The target is a SWIM zinc finger family protein from Bacillaceae.

Target sequence: MRDFSELMIEMEIHVNETIMKRGLTYYRENRIMDADIFPTHVHGIVNGKGDDYDTIVYLDQFENSICTCPFNGYCKHIAALVFYVQDHNEFMVEETNSFPAEIRGFSKDDLVQMIQTLGERNSFIRQAVLDYIRKEKP

Starting binder: QLSAAEQRRAKIQVRFVEEEKKALQEFFRRHGLEGAAVSDDDDAEKKFPPEYKELKREFREAFDASLRQ

The two are predicted to dock like this:
């Protein structure tokens, strides 16, 4: 389960206090009509008084969060969605790609052997690994 | 777990939301409505020209169409 305390801090930095209070009210009024919590962001539909708005909160890059409402800035819809994420983090959608998690279950020595075996079998894999090493290693 | 279709949908959703926001900002600039965008006002859009609703509808339709792929 992910800890969202850093997200809350970022919101408090970027969102005006008055707007943040309006966002809390919106959340408590159940105006988050639908929300999907992904590893990198949350996409929510927030019910406004005049329209419904698409709102995206970026969990690790809050400053890039956006809403399709007319307000140019960090609106109450963004704040409402942050409050929603804080209370509903158990519904985070997991990615179908289990590759990162599965490879973490192996020791370093096993992973080295795996890369060597795959590289022996496939020159594209071998070259891709070499390119990565030469590009990313200082 | 997130299926391949759900991952594609999520990426499309983000792209369309970002594009819609950019289009709204450009729309406000062209129509001299940037002043209305400084207040967090739920009723502000009721005062916008009819082209505003057409823009919003076009993005919704384009998004829905891309999901049917």
């Amino acid at each position: 389960m992910r800890d969202f305390s850093e997200l809350m801090i970022e919101m408090e930095i970027h969102v005006n206090e008055t707007i943040m209070k309006r966002g809390l009210t919106y959340y408590r009024e159940n105006r988050i009509m639908d929300a999907d919590i992904f590893p990198t962001h949350v996409h929510g539909i927030v019910n406004g008084k005049g329209d419904d708005y698409d709102t995206i909160v970026y969990l690790d890059q809050f400053e890039n969060s956006i809403c399709t409402c007319p307000f140019n800035g960090y609106c109450k819809h963004i704040a409402a969605l942050v409050f929603y994420v804080q209370d509903h983090n158990e519904f985070m959608v997991e990615e179908t790609n289990s590759f990162p998690a599965e490879i973490r279950g192996f020791s370093k020595d096993d992973l080295v052997q795996m890369i060597q075996t795959l590289g022996e079998r496939n020159s594209f894999i071998r070259q891709a690994v070499l390119d990565y090493i030469r590009k990313e290693k200082p | 777990q997130l299926s391949a279709a759900e991952q594609r949908r999520a990426k499309i959703q983000v792209r369309f939301v970002e594009e819609e926001k950019k289009a709204l900002q450009e729309f406000f600039r062209r129509h001299g409505l940037e002043g209305a965008a400084v207040s967090d006002d739920d009723d502000a859009e009721k005062k916008f020209p009819p082209e505003y609703k057409e823009l919003k509808r076009e993005f919704r339709e384009a998004f829905d169409a891309s999901l049917r792929q």

However plausible they look, the structures and binding effects below were all computed, and none was measured.

## Asp40Ser

For the Asp40Ser variant, predicted binding was about the same as for the starting design, which stayed the incumbent. Binder loop residue Asp40 had formed salt bridges with target Arg22 and Lys76, whereas serine only grazed the surface. New bonds from binder Arg9 and Gln13 to target Asp36 may have offset the loss.

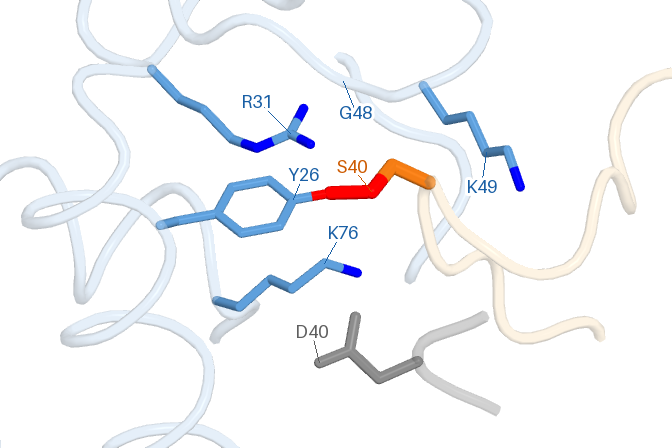
Asp40Ser with the old binder overlaid on the new pose: old side chain gray, new one orange, and target residues, including Tyr26, Lys49 and Lys76, blue. Dashes in these pictures mark polar contacts in a single prediction; the text follows the consensus of the predictions, so the two can differ.

## Ser3Glu

The sequence containing Ser3Glu was predicted to bind with essentially unchanged tightness. Neither residue made a lasting target contact from the binder's N-terminal loop, so the added charge had no evident partner. Ser3 stayed.

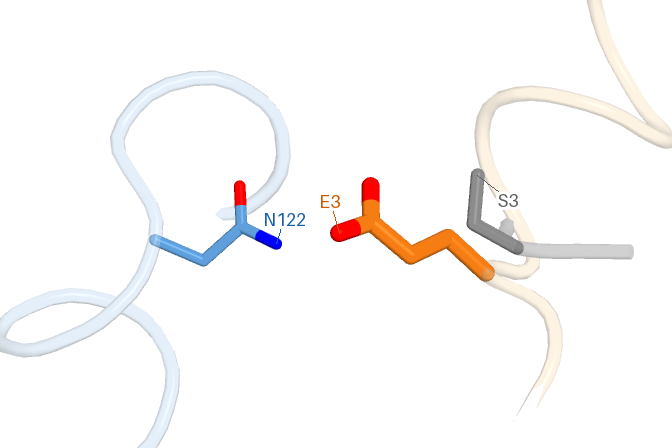
Ser3Glu and target Asn122, with the old binder overlaid on the new pose.

## Lys47Gly

When Lys47Gly went into the binder, predicted affinity rose, and this variant became the incumbent. Neither residue at this helix 3 position engaged the target, so local contacts don't explain the gain. Elsewhere, binder Arg9 and Gln13 bonded to target Asp36 and binder Ala37 settled against target Asn72, while binder Leu2 lost a backbone hydrogen bond.

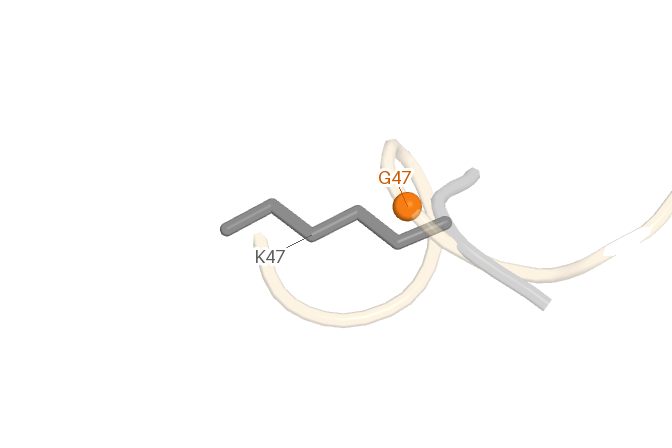
Lys47Gly, with no target residue near enough to draw.

## Glu45Gln

Modelled binding after Glu45Gln remained comparable, and the substitution was not kept. In binder helix 3, glutamine preserved the hydrogen bond to target Tyr53 but lost the packing against target Pro70. That bond apparently did not need a negative charge.

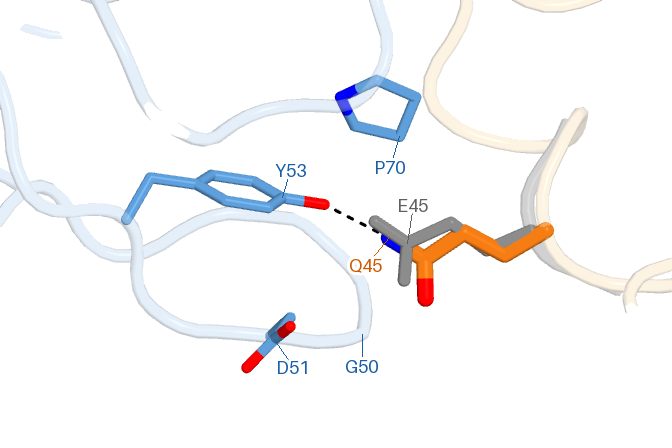
Glu45Gln beside target Gly50, Asp51, Tyr53 and Pro70.

## Arg9Pro/Gln13Trp/Val17Arg

For the Arg9Pro/Gln13Trp/Val17Arg variant, the interface was predicted to bind far worse. In binder helix 1, Arg9 and Gln13 had bonded to target Asp36, and Val17 had rested on target Asp54, Ile56, Ile66 and Thr68. The variant could not be placed reliably. Proline may have disrupted the helix, or the larger side chains may not have fitted.

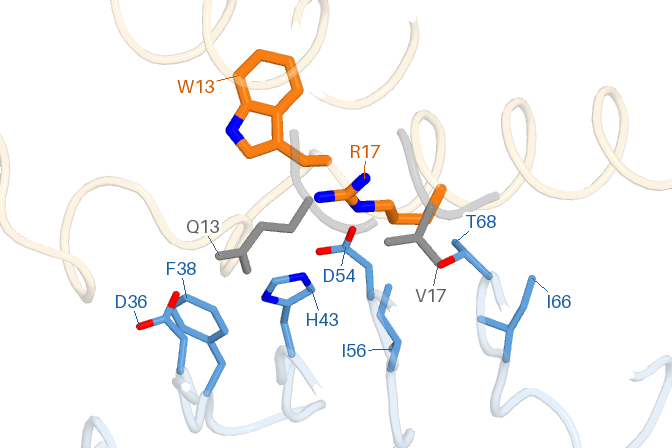
Val17Arg and Gln13Trp overlaid on the incumbent's pose, near target Asp36, Phe38, His43, Ile56 and Ile66.

## Lys21Asn/Leu24Phe/Asp42Lys

The sequence containing Lys21Asn/Leu24Phe/Asp42Lys bound far more loosely in the prediction, with no dependable pose. In binder helix 1, Lys21 had hydrogen-bonded to the backbone of target Cys67, Cys69 and Phe71, and Leu24 had leaned on target Thr68. Binder loop residue Asp42 had paired with target Lys49 and Lys76. Asparagine's shorter reach and the reversed charge were both plausible causes, but neither was tested alone.

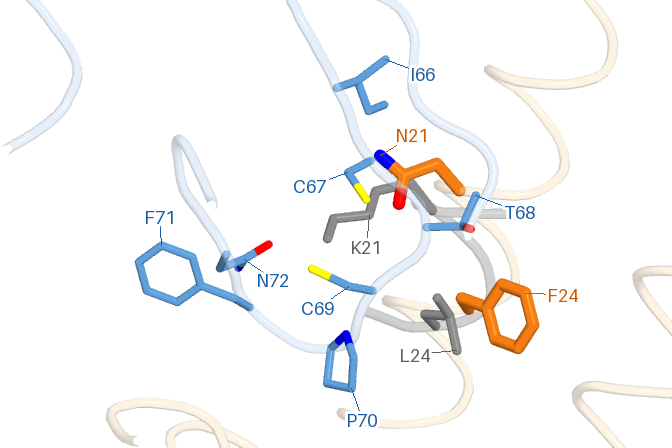
Lys21Asn and Leu24Phe overlaid on the incumbent's pose, along target Ile66 through Asn72.

## Asp40Glu

With Asp40Glu in the binder, predicted affinity fell. Glutamate still touched target Ile19 and Lys76, but lost the salt bridges to target Arg22 and Lys76 and the packing against target Phe71 and Cys75. Since serine had been tolerated, albeit in the starting design, the extra length seemed a likelier problem than the missing bridges alone.

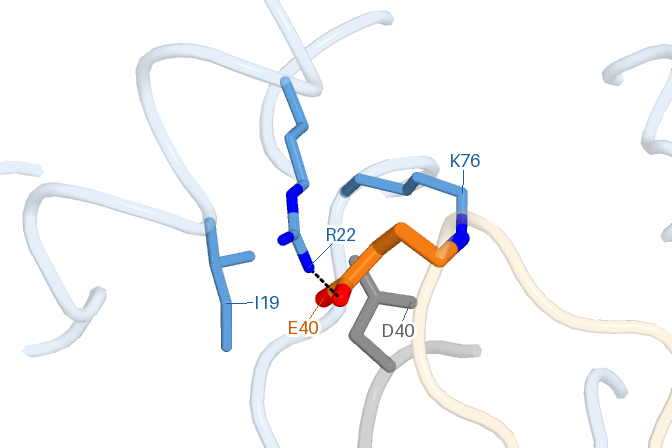
Asp40Glu near target Ile19, Arg22 and Lys76, with the old binder overlaid on the new pose.

## Gln13Leu

Computed binding deteriorated after Gln13Leu. From binder helix 1, glutamine had hydrogen-bonded to target Asp36 and His43. Leucine lay against target Phe38 and His43, but its side chain cannot form hydrogen bonds, and the nonpolar contact apparently did not make up for them.

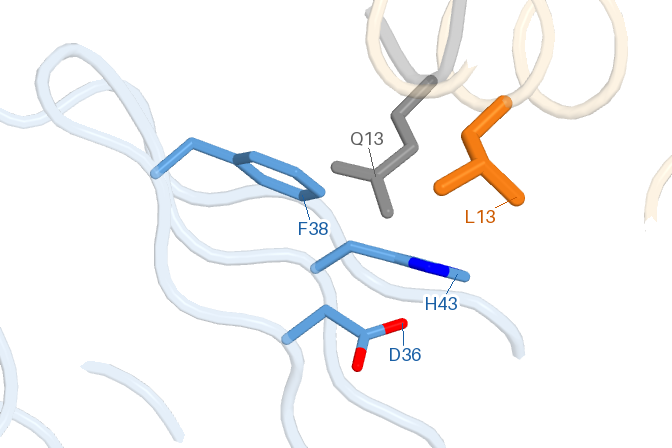
Gln13Leu beside target Asp36, Phe38 and His43.

## Val14Ile

For the Val14Ile variant, the interface was predicted to bind better, making it the incumbent. Both side chains reached from binder helix 1 to target His41 and Ile56, so isoleucine's extra carbon probably filled the same space more fully. Binder Glu6 also gained contact with target Val93.

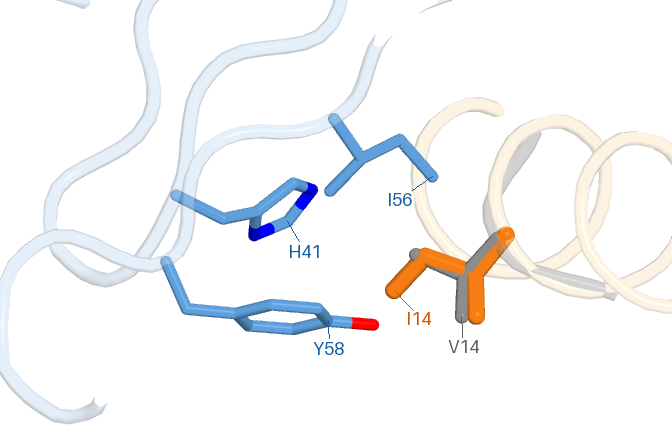
Val14Ile beside target His41, Ile56 and Tyr58.

## Gln13Leu/Val17Ala/Leu24Phe

The sequence containing Gln13Leu/Val17Ala/Leu24Phe was predicted to bind much more loosely. Along binder helix 1, Leu13 lost glutamine's hydrogen bonds, Ala17 reached only target Ile56, and Phe24 found no steady partner where leucine had made glancing contact. Gln13Leu alone had cost less, suggesting that one or both of the other substitutions added to the damage.

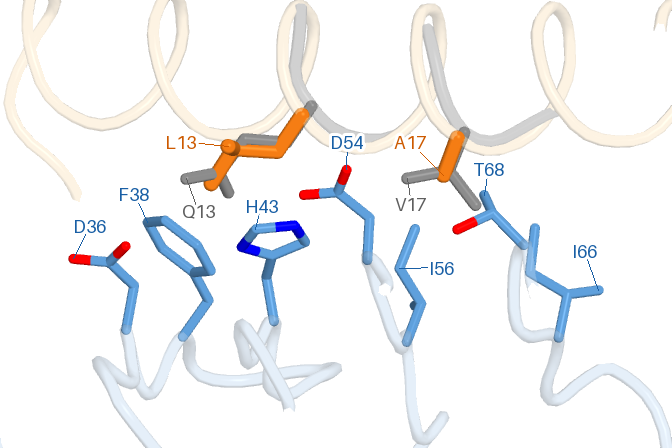
Val17Ala and Gln13Leu near target Asp36, Phe38, His43, Ile56 and Ile66.

## Glu6Ala/Lys11Arg/Val17Ile

When Glu6Ala/Lys11Arg/Val17Ile went into binder helix 1, expected affinity fell. Binder Ala6 lost the contact with target Val93, and position 11 stayed off the interface. Binder Ile17 gained target His43 but lost Ile66, hinting that the larger side chain sat differently, though its share of the decline could not be separated.

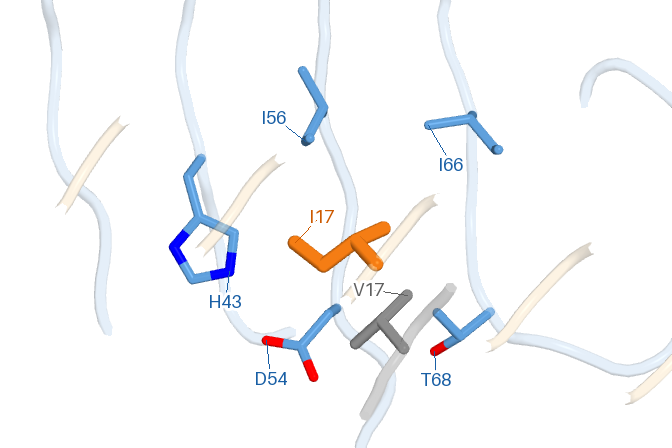
Val17Ile among target His43, Asp54, Ile56, Ile66 and Thr68.

## Val38Gln/Ala44Val/Phe63Lys

Predicted binding improved after Val38Gln/Ala44Val/Phe63Lys, and all three were carried forward. In binder helix 4, Phe63 had lain against target His43 and Asp54. Lysine instead formed a salt bridge with that aspartate, while binder Arg60 switched from target Asp54 to Asp51.

Binder Val44 in helix 3 added packing against target Pro70, and Gln38 in helix 2 only brushed target Phe71, as valine had. Better charge pairing and the added packing may both have helped, but no variant isolated either.

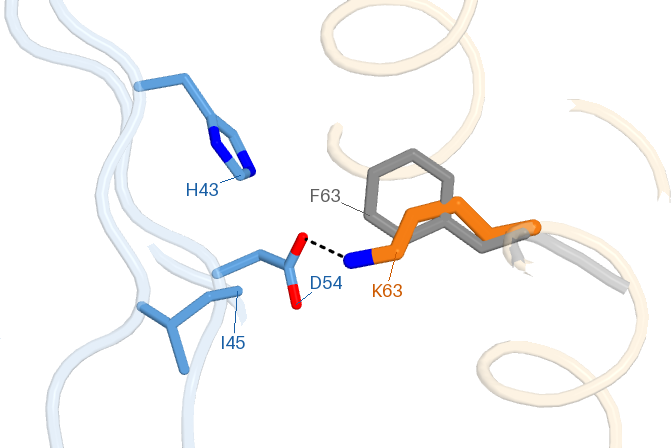
Phe63Lys beside target His43, Ile45 and Asp54.

## Ser39Phe

For the Ser39Phe variant, modelled binding was little different, so the incumbent stood. Despite its size, phenylalanine in this binder loop merely skimmed target Phe71, as serine had. Neighbouring binder Asp40 lost its salt bridge to target Arg22 without evident net cost.

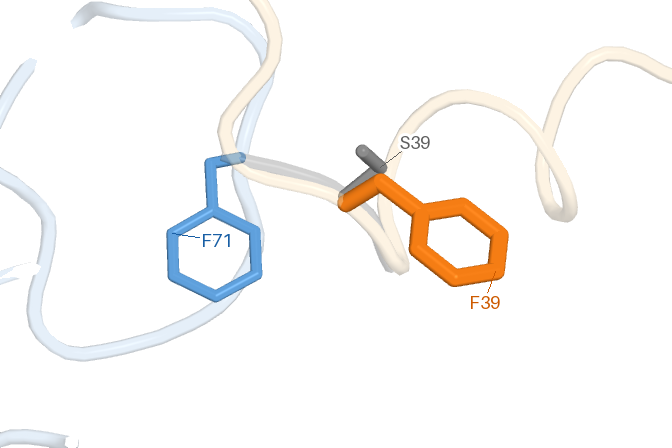
Ser39Phe beside target Phe71.

## Ser3Val/Asp42Glu/Lys53Arg

The sequence containing Ser3Val/Asp42Glu/Lys53Arg was computed to bind more loosely. Binder Glu42 spread over more of the target, including Tyr53 and His77, but lost the salt bridge to target Lys76. In binder helix 4, Arg53 lost lysine's hydrogen bond to the backbone of target Gly50. Binder Val3 made no steady contact, and Arg9 and Gln13 lost their bonds to target Asp36. Any of these losses could have outweighed the new contacts.

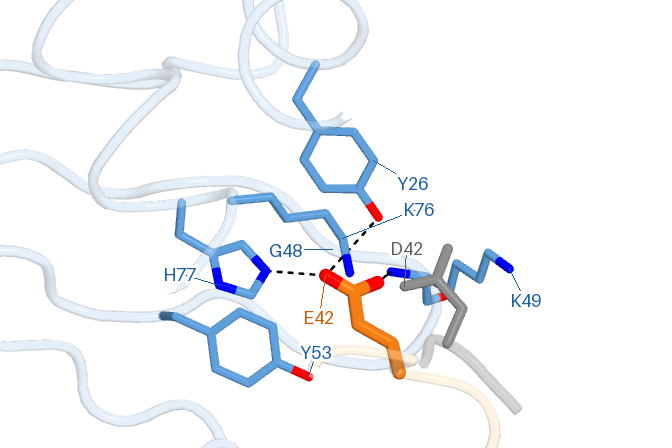
Asp42Glu among target Tyr26, Gly48, Lys49, Tyr53, Lys76 and His77.

## Val17Thr

With Val17Thr in the binder, predicted affinity fell sharply, and no trustworthy pose emerged. Threonine is close to valine in shape but swaps a methyl group for a hydroxyl. The likely cost was burying that polar group where valine had covered target Ile56 and Ile66.

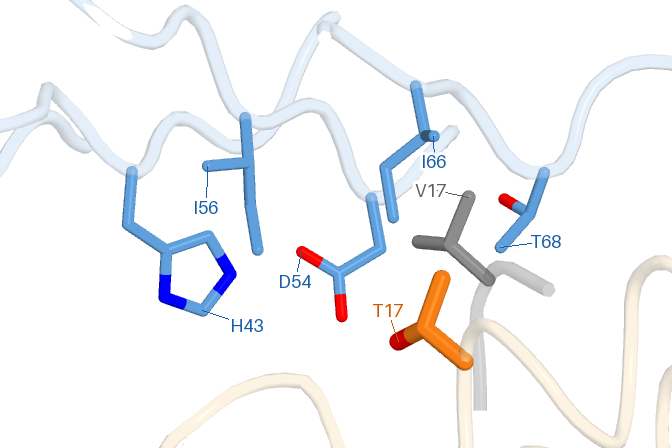
Val17Thr overlaid on the incumbent's pose, near target His43, Asp54, Ile56, Ile66 and Thr68.

## Val17Arg/Ala37Ser/Lys56Gln

Modelled binding deteriorated greatly after Val17Arg/Ala37Ser/Lys56Gln, leaving the binder's placement uncertain. Binder Ala37 in helix 2 had shared a backbone hydrogen bond with target Asn72, and binder Lys56 in helix 4 had bonded to the backbone of target Thr68. A long, charged arginine probably suited valine's largely nonpolar site poorly, although the other substitutions may have contributed.

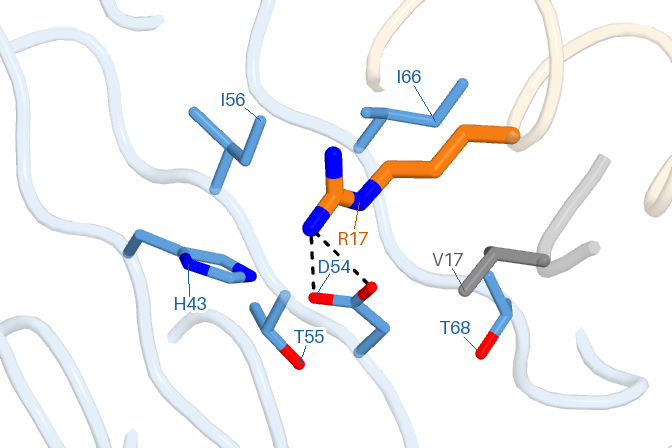
Val17Arg overlaid on the incumbent's pose, near target Asp54, Ile56, Ile66 and Thr68.

## The final design and the target's preferences

The best design carried Val14Ile/Val38Gln/Ala44Val/Lys47Gly/Phe63Lys and was predicted to bind far better than the start, with a confidently modelled interface.

Final binder: QLSAAEQRRAKIQIRFVEEEKKALQEFFRRHGLEGAAQSDDDDVEKGFPPEYKELKREFREAKDASLRQ

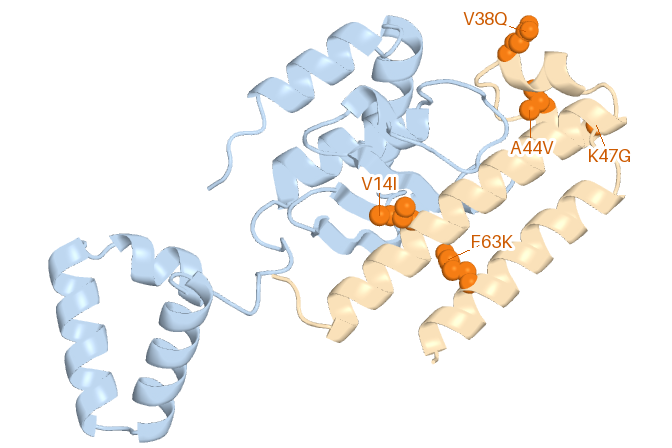
The final complex, with the target pale blue, the binder pale orange and side chains that differ from the start as orange spheres.

The predictions favored a closely fitted binder helix 1: valine at 17 against target Ile56 and Ile66, isoleucine at 14 against target His41 and Ile56, and a hydrogen-bonding glutamine at 13 for target Asp36 and His43. Single substitutions supported each of these.

On weaker evidence from combined substitutions, they favored a long hydrogen-bond donor, lysine, at binder position 21 for the backbone of the target's Cys67 to Phe71 loop, valine at 44 for target Pro70, and positive charges at 60 and 63 for target Asp51 and Asp54. Short aspartates at binder positions 40 and 42 suited the basic patch around target Lys76, though serine was tolerated at 40. Glycine at binder position 47 was favored without any steady target contact.

Above all, the predictions argued against replacing binder Val17: every variant that did so fared worse, and polar threonine was enough by itself. They also disfavored lengthening binder Asp40 or trading the hydrogen bonds of binder Gln13 for nonpolar contact.